# Substitutions in a nanobody designed against a MarR family regulator

The target is a DNA-binding transcriptional regulator of the MarR family from Actinomycetes. The site is largely helical, with an adjoining loop, and mixes small nonpolar residues with charged ones. The binder is a 125-residue nanobody (VHH), and both chains are numbered sequentially, not by an antibody scheme. All structures and binding outcomes here are computed, not measured.

Target sequence: MTEHEPLDRAPLRTLLMGVARLSRRAWSADLEPYGLSPHLARAMSVIAHAGGAGIRAAELAEALRVSPRSATEVVDALDERGLAQRAPDPTDRRAKVISLTAKGIDLHEQIAESRRNRDDALFDGLDDGERRRLADLLRKVLEHNETR

Starting binder sequence: EVQLVESGGGVVQPGRSLRLSCAASGFTLFLYVMHWVRQAPGKGLEWIGNILPEGIKLYNPSLKSLVTISRDDSTNTLYLQMNSLRAEDTAIYYCARSSPYSGIIAGNYGPLDSWGKGTLVTVSS

Predicted complex (target, then binder):
Amino acid sequence: MTEHEPLDRAPLRTLLMGVARLSRRAWSADLEPYGLSPHLARAMSVIAHAGGAGIRAAELAEALRVSPRSATEVVDALDERGLAQRAPDPTDRRAKVISLTAKGIDLHEQIAESRRNRDDALFDGLDDGERRRLADLLRKVLEHNETR
Amino acid sequence: EVQLVESGGGVVQPGRSLRLSCAASGFTLFLYVMHWVRQAPGKGLEWIGNILPEGIKLYNPSLKSLVTISRDDSTNTLYLQMNSLRAEDTAIYYCARSSPYSGIIAGNYGPLDSWGKGTLVTVSS
Repeated sequence: MTEHEPLDRAPLRTLLMGVARLSRRAWSADLEPYGLSPHLARAMSVIAHAGGAGIRAAELAEALRVSPRSATEVVDALDERGLAQRAPDPTDRRAKVISLTAKGIDLHEQIAESRRNRDDALFDGLDDGERRRLADLLRKVLEHNETR
Repeated sequence: EVQLVESGGGVVQPGRSLRLSCAASGFTLFLYVMHWVRQAPGKGLEWIGNILPEGIKLYNPSLKSLVTISRDDSTNTLYLQMNSLRAEDTAIYYCARSSPYSGIIAGNYGPLDSWGKGTLVTVSS
């Protein structure tokens, strides 16, 4: 390789990781109007997907791959915002489960709705044809690897 | 076209184990939240559990000790392992898909955007 320019010669993996990093930054910015950090929003999503039954703090810590103390801090932060609550486990009333409040469910759904309905500004530099072509190429890669 | 095809159902004796499969086509399984749901005769839908894109598994607490959800990304297939089956586990079992960004409806089987036709499991002595 006789010449090097950062982006026009980068491996596809490096380009994909770069785009993924920008996408994560965009998500953090999208969460700011709601007063949420990415890790609080992710914790809300895990709690939401545990369903009406809820999730114990130890299970939340395991799912998020954080210490029990960090999971407690996350739950406390959500509780202080009125987004999550602790209640007795219906299968063992000595234990507590964590679930989203009505406000927490509504907020989680607002964030999910916003993401479903909004084109990611990250891709604004691509016209509609380029976006479709990029999506098609990415699907090809995914499909090829799902059958091998 | 998105398709989900359950298999592995049938008649099984109480106390036995059974593994159900859900073959997915038309989409990449690990990009979505995948669910197992069942419906016993004359009853409403009961959510069994799900697996999130990053592999996090969440279960209905009343079933957690009896079931295990897994997936094989190389074959695009979702699995439900059921152990110590009882007569009350007789049901039609469905696999279903939701977006990881979908809202959640009470009861945990809210906006499922695709699901299969189901596979019948009959637990009979």

In the starting model, binder Val33, Asn50, Leu52 and Leu58 gather around target His49, while the third complementarity-determining region (CDR3) reaches the target helix bearing Glu109 and Arg116. Each mutant is made from, and compared with, the working design, meaning the best design up to that point.

## 1. Asn50Val + Glu54Trp + Tyr101His

Should the binder carry these substitutions, its predicted affinity falls. In the working design, CDR2 Asn50 hydrogen-bonds to the backbone of target His49, Glu54 forms a salt bridge with target Arg42, and CDR3 Tyr101 engages target Arg115 and Arg116. The mutant cannot be placed reliably, but valine has no side-chain hydrogen-bonding group and tryptophan no charge, so lost polar contacts are a plausible cause.

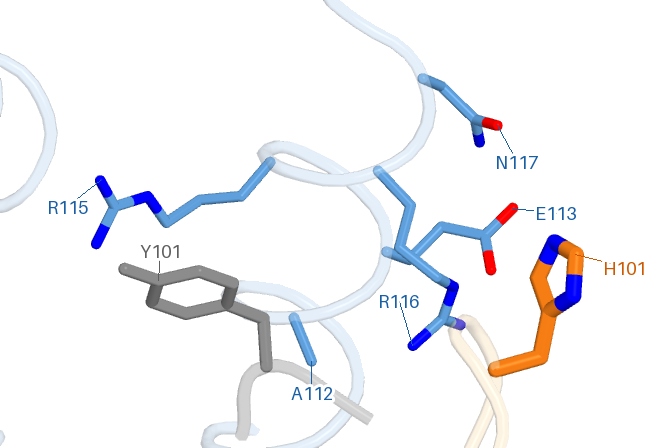
Tyr101His, overlaid on the earlier pose, with the old side chain gray, the new one orange and target residues, including Arg115 and Arg116, blue. These views use one predicted model apiece and draw its polar contacts as dashes; the discussion ignores those that don't recur across predictions.

## 2. Gly103His + Asn108Tyr

As a result of this CDR3 pair, predicted affinity decreases. Binder Gly103 only grazes target Glu109, Ala112 and Arg116, and binder Asn108 brushes target Ala48 and Gly51. Larger rings may crowd the loop or alter its shape, although the mutant's model is too uncertain to show this.

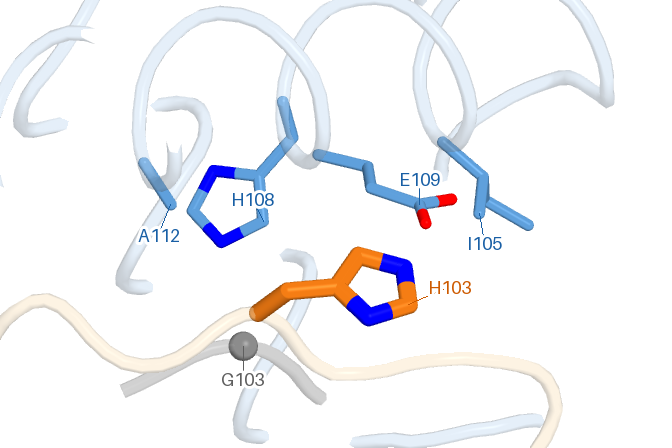
Gly103His beside target Ile105, His108, Glu109 and Ala112.

## 3. Glu54Phe

Computed against the working design, Glu54Phe is negative for binding. It removes the CDR2 carboxylate that pairs with target Arg42, and no dependable binding geometry emerges. Because the substitution stands alone, it suggests that a complementary charge serves the starting pose better than an aromatic ring.

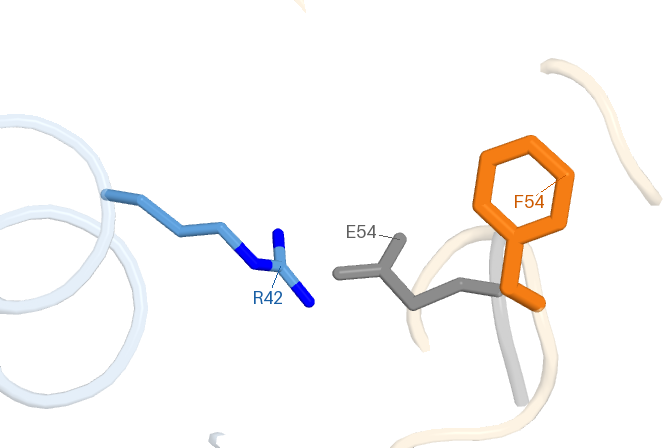
Glu54Phe, overlaid on the earlier pose, with target Arg42.

## 4. Phe30Trp + Ile104Val

This pair is likely detrimental to binding relative to the working design. CDR1 Phe30 makes only slight contact with target Leu142, whereas CDR3 Ile104 rests against target Ala48 and His108 and makes a backbone hydrogen bond to target Glu109. The new contacts are unresolved; valine may fill the space less well, but the tryptophan could equally be responsible.

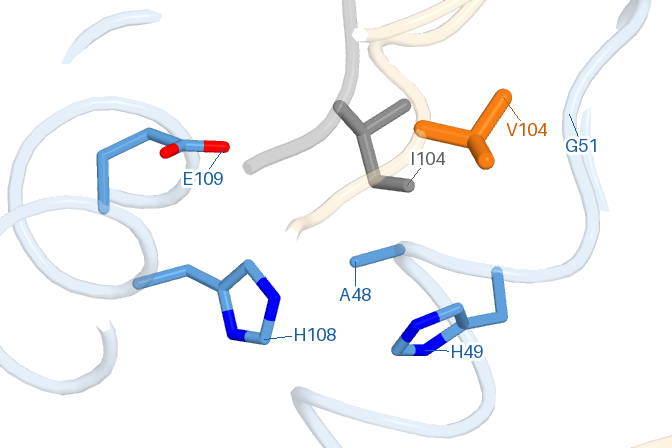
Ile104Val near target Ala48, His49, His108 and Glu109.

## 5. Leu58Phe + Tyr101Asn + Ile104Leu

After these substitutions, the binder is predicted to bind more loosely. All three alter packing residues: CDR2 Leu58 lies on target His49 and Ala50, Tyr101 on target Arg115, and Ile104 on target Ala48 and His108. Reshaping them together may spoil the fit, but without a trustworthy model the cost cannot be apportioned.

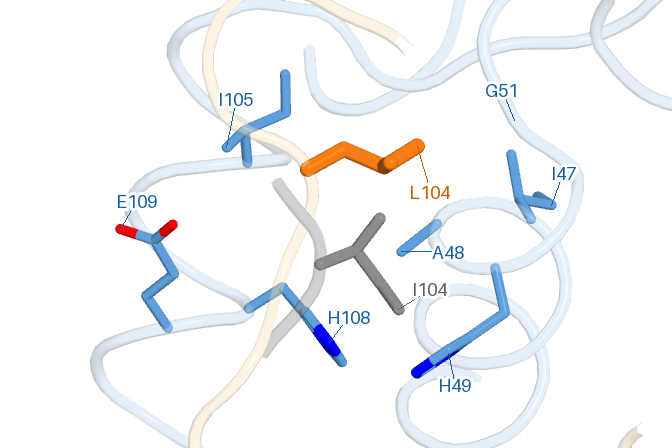
Ile104Leu near target Ala48, His49, Ile105 and His108.

## 6. Ile105Arg

Should the binder carry Ile105Arg, its affinity is expected to rise. This CDR3 isoleucine scarcely reaches target Glu109, whereas arginine lies against it and adds a backbone hydrogen bond to it. A long, positive side chain plausibly suits a helix face carrying the acidic target residues Asp106 and Glu109. The mutant becomes the working design.

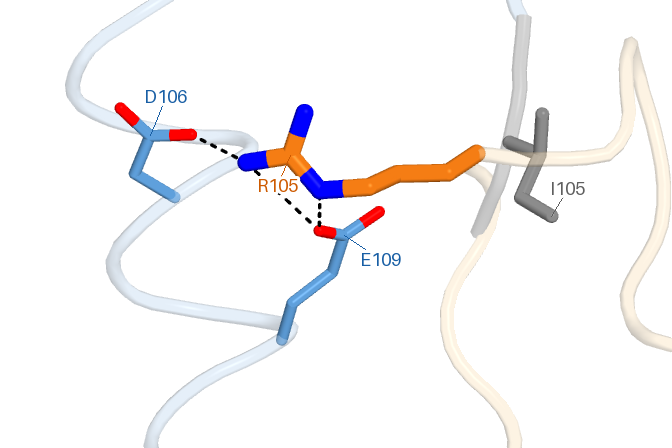
Binder Ile105Arg with target Asp106 and Glu109.

## 7. Val33Gln + Ile56Pro

As a result of these substitutions, predicted affinity decreases sharply. CDR1 Val33 sits against target His49, and CDR2 Ile56 covers target Val46 and Ala63. The mutant has no well-defined placement. Glutamine brings a longer, polar group into a packed position, and proline restricts the backbone, so either could disturb this patch.

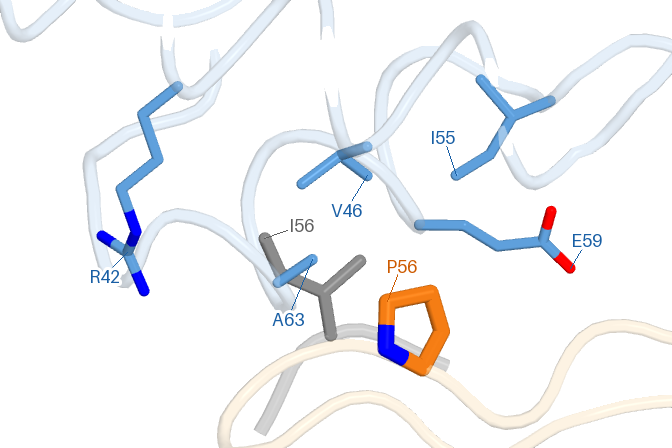
Ile56Pro near target Val46, Ile55, Glu59 and Ala63.

## 8. Ile104Phe + Ala106Gln

Computed against the working design, this CDR3 pair is positive for binding. Where Ile104 contacts target Ala48 and Ile105, Phe104 lies across target His49, Ala50 and Gly51 and forms a main-chain hydrogen bond with the backbone of target Ala48. Binder residue 106 has no persistent contact before or after.

The pose shifts. Binder Trp47 gains contact with target Gly51, Tyr101 with target Ala112, and Pro100 gains a backbone hydrogen bond to target His49, while binder Arg105 loses its backbone hydrogen bond to target Glu109. A flat ring may suit the backbone exposed by alanine and glycine, although Phe104 is not tested alone. Both substitutions are carried forward.

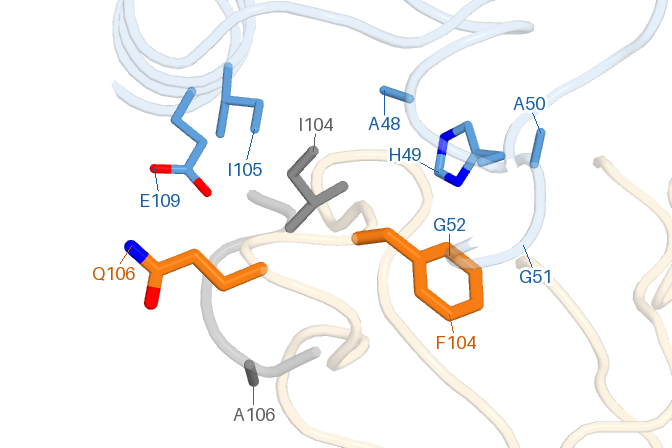
Ile104Phe and Ala106Gln with target Ala48 to Gly52, Ile105 and Glu109.

## 9. Phe30Tyr + Ser102Lys + Gln106Pro

This combination is predicted to be beneficial for binding. In CDR1, Tyr30 exchanges a glancing contact with target Leu142 for packing against target Arg139, a common partner for tyrosine rings. In CDR3, Pro106 meets target Ser99, where glutamine has no stable partner. Lys102 gives up the backbone hydrogen bonds of Ser102 to target His49 and His108 and only skims the surface.

Binder Gly103 and Gly107 gain backbone hydrogen bonds to target Glu109 and Gly52, respectively, while binder Arg105 loses a salt bridge with target Glu109. Proline may steady the loop in this arrangement, but individual contributions are not separated. All three substitutions enter the working design.

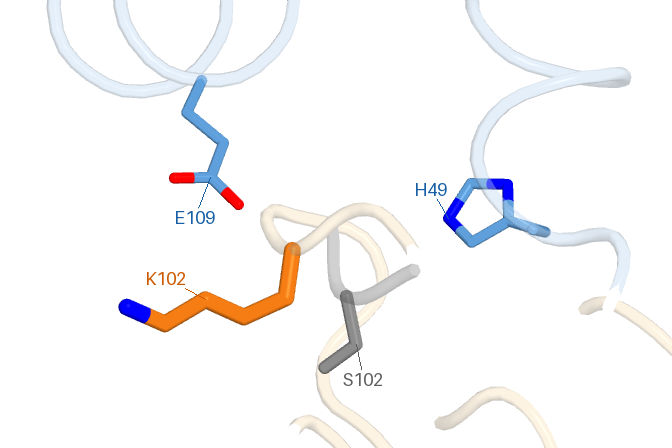
Ser102Lys with target His49 and Glu109.

## 10. Thr28Arg + Glu54Tyr + Pro100Thr

After these substitutions, the binder is expected to bind much more loosely. CDR1 Thr28 has no lasting target contact, nor by now does Glu54, while CDR3 Pro100 makes a backbone hydrogen bond to target His49. Losing proline could loosen the loop, but the mutant's orientation is uncertain and the contacts do not explain so large a loss.

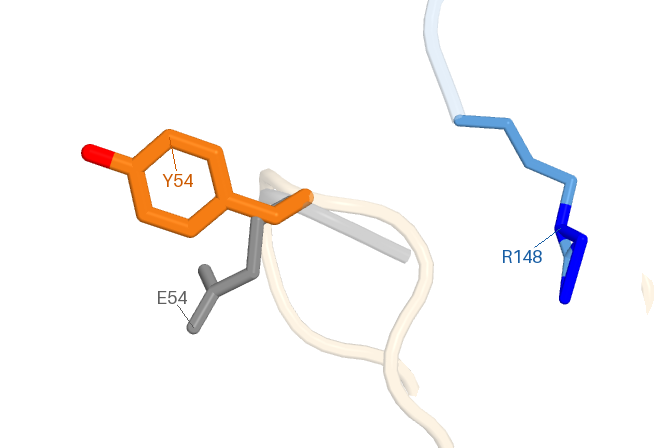
Glu54Tyr, overlaid on the earlier pose, with target Arg148.

## 11. Tyr101Phe + Gly103Gln

Should the binder carry this pair, its predicted affinity falls steeply. Tyr101 lies against target Ala112 and Arg116, and Gly103 makes a backbone hydrogen bond to target Glu109. No reliable complex is obtained. Phenylalanine keeps the ring but drops the hydroxyl, and glutamine adds bulk where glycine allows a close approach; either change may matter.

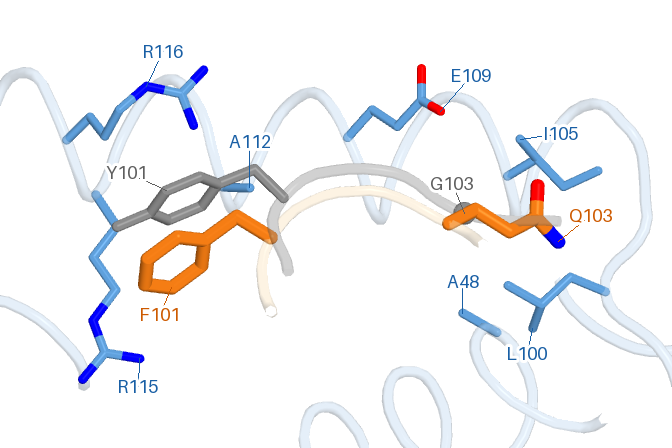
Gly103Gln and Tyr101Phe near target Ile105, Glu109, Ala112 and Arg116.

## 12. Tyr30Phe + Lys102Ser + Gly110Asn

As a result of these substitutions, computed affinity decreases greatly. Phe30 contacts target Leu142 and Glu146 in place of Arg139. Ser102 brushes target Ala112 and Arg116 without recovering its earlier hydrogen bonds, and binder Pro106 leaves target Ser99. The two reversions may undo useful packing, though CDR3 Asn110, which like the glycine has no steady target partner, could also distort the loop.

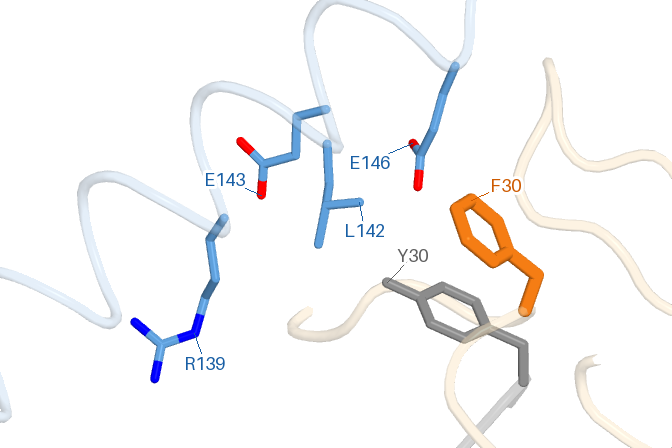
Tyr30Phe with target Arg139, Leu142, Glu143 and Glu146.

## 13. Val33Asp + His35Gln + Phe104Trp

Computed against the working design, this combination is strongly negative for binding. All three original residues adjoin target His49: Val33 and Phe104 press against it, and CDR1 His35 touches it lightly. The mutant cannot be positioned with confidence. Burying an aspartate may be costly, and tryptophan may be too large for the space that phenylalanine occupies.

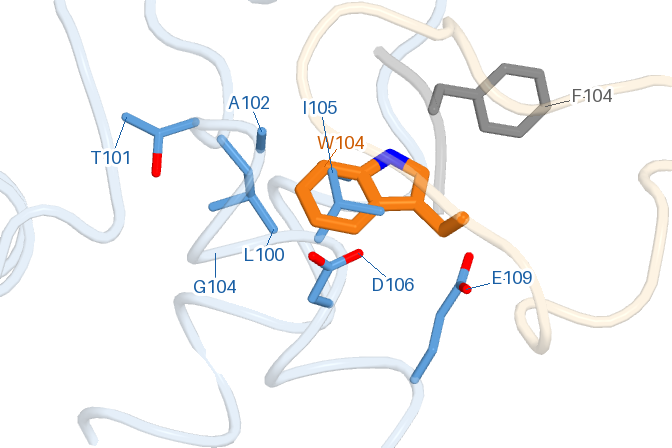
Phe104Trp, overlaid on the earlier pose, near target Leu100, Ala102, Ile105 and Glu109.

## 14. Tyr30Phe + Arg105Ile

This double reversion is predicted to be highly detrimental to binding. In the working design, binder Arg105 lies along target Ala102 and Ile105 and forms a salt bridge with target Asp106; isoleucine retains only a faint contact with target Ile105. Phe30 trades target Arg139 for a marginal contact with target Leu142. The pose shifts, and new contacts by binder Lys102 and Pro106 apparently fail to offset the losses, which include binder Phe104 parting from target His49.

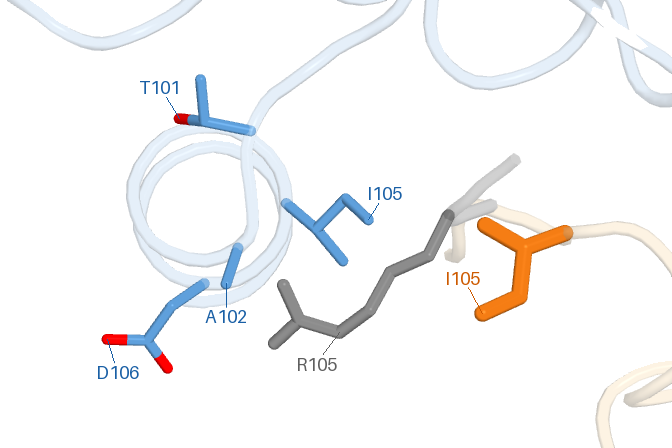
Binder Arg105Ile with target Thr101, Ala102, Ile105 and Asp106.

## 15. Tyr30Arg + Glu54Tyr + Arg105Ile

After these substitutions, the binder is predicted to bind far more loosely. Isoleucine cannot keep the salt bridge to target Asp106, and Arg30 could be repelled by target Arg139, on which the tyrosine rests. Glu54 has no stable contact to lose. These remain inferences, since the mutant yields no credible bound arrangement.

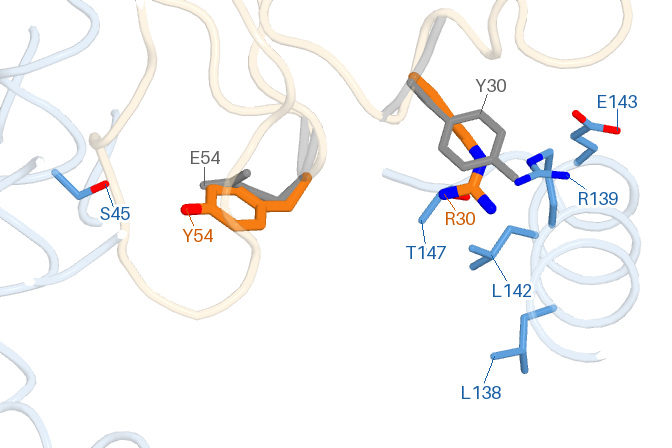
Tyr30Arg and Glu54Tyr, overlaid on the earlier pose, with target Ser45, Arg139, Leu142 and Glu143.

## 16. Pro100Thr + Gly103Met + Pro106Phe

Should the binder carry these CDR3 substitutions, its modelled affinity falls sharply. Thr100 keeps the backbone hydrogen bond to target His49. Met103 replaces the bond to target Glu109 with packing on target Ala48 and Ile105, and Phe106 moves from target Ser99 to Gly51 and Gly52, hydrogen-bonding to the Gly51 backbone.

The binder shifts, however, and its framework residues Trp47, Pro61 and Lys64 lose packing against target Gly52, Arg56 and Glu59, respectively. The new loop contacts seem to come at the expense of the wider interface.

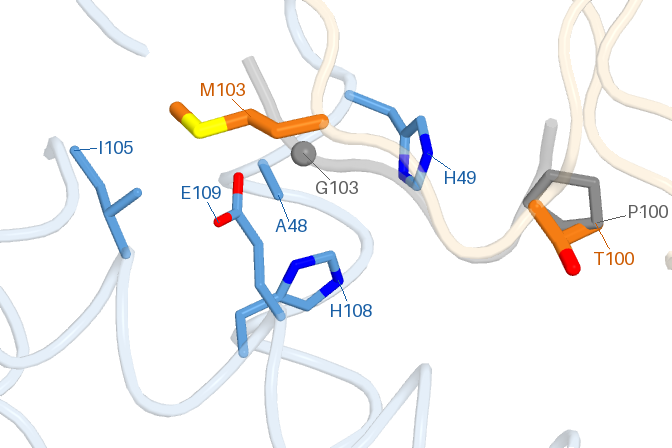
Gly103Met and Pro100Thr with target Ala48, His49, Ile105, His108 and Glu109.

## 17. Arg105Lys

As a result of Arg105Lys, predicted affinity decreases greatly. Lysine preserves the charge but keeps neither the salt bridge to target Asp106 nor the packing on target Ala102 and Ile105. In the shifted pose, binder Leu52 and Phe104 gain contacts with target Val46 and Glu109, but binder Trp47 leaves target Ala50 and Gly52, and Pro61 leaves target Arg56. Charge alone appears insufficient; arginine's reach and flat guanidinium group, with its several hydrogen-bond donors, probably matter too.

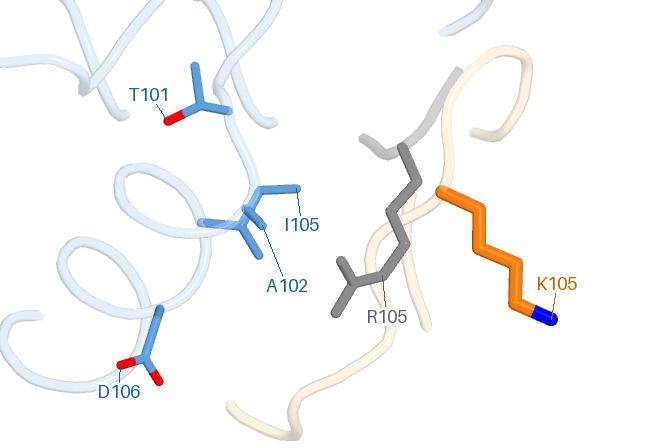
Binder Arg105Lys with target Thr101, Ala102, Ile105 and Asp106.

## The resulting design and the target's preferences

The best design is mutant 9, which differs from the start by Phe30Tyr + Ser102Lys + Ile104Phe + Ile105Arg + Ala106Pro. It is predicted to bind far better than the starting design, with moderate confidence in the modelled interface.

Final binder sequence: EVQLVESGGGVVQPGRSLRLSCAASGFTLYLYVMHWVRQAPGKGLEWIGNILPEGIKLYNPSLKSLVTISRDDSTNTLYLQMNSLRAEDTAIYYCARSSPYKGFRPGNYGPLDSWGKGTLVTVSS

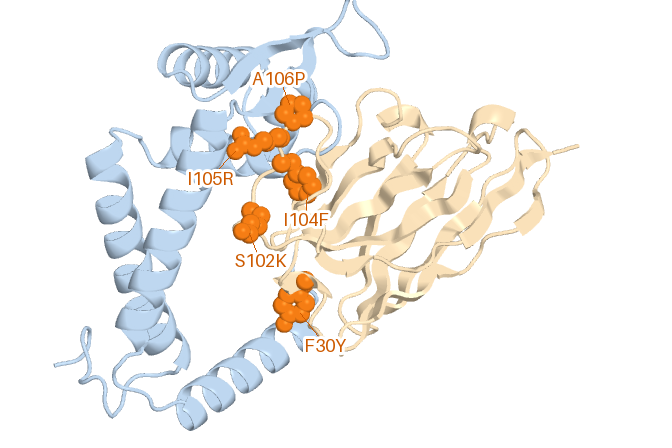
The final complex, with the target pale blue, the binder pale orange and the side chains that differ from the start as orange spheres.

The predictions favor a binder that surrounds target His49 and the following glycine-rich loop with nonpolar side chains, here Val33, Trp47, Leu52, Leu58 and Phe104. Binder Asn50, Phe104 and Gly107 hydrogen-bond to the target backbone in the same stretch. The framework extends the interface, with binder Lys64 pairing with target Glu59 and Glu62.

Along the target helix from Ala102 to Arg116, the clearest preference is for arginine at binder position 105, which outperforms both isoleucine and lysine in single substitutions. Tyrosines at binder positions 30 and 101 against target arginines, phenylalanine at 104, glycine at 103 and prolines at 100 and 106 are also favored, though only on the evidence of combined substitutions.

The predictions argue against aromatic replacements for binder Glu54, even though its initial salt bridge does not persist. With less certainty, they disfavor polar residues at binder position 33, proline at 56, bulk at 103 and tryptophan at 104, as well as any added CDR3 contact that draws the framework away from the target.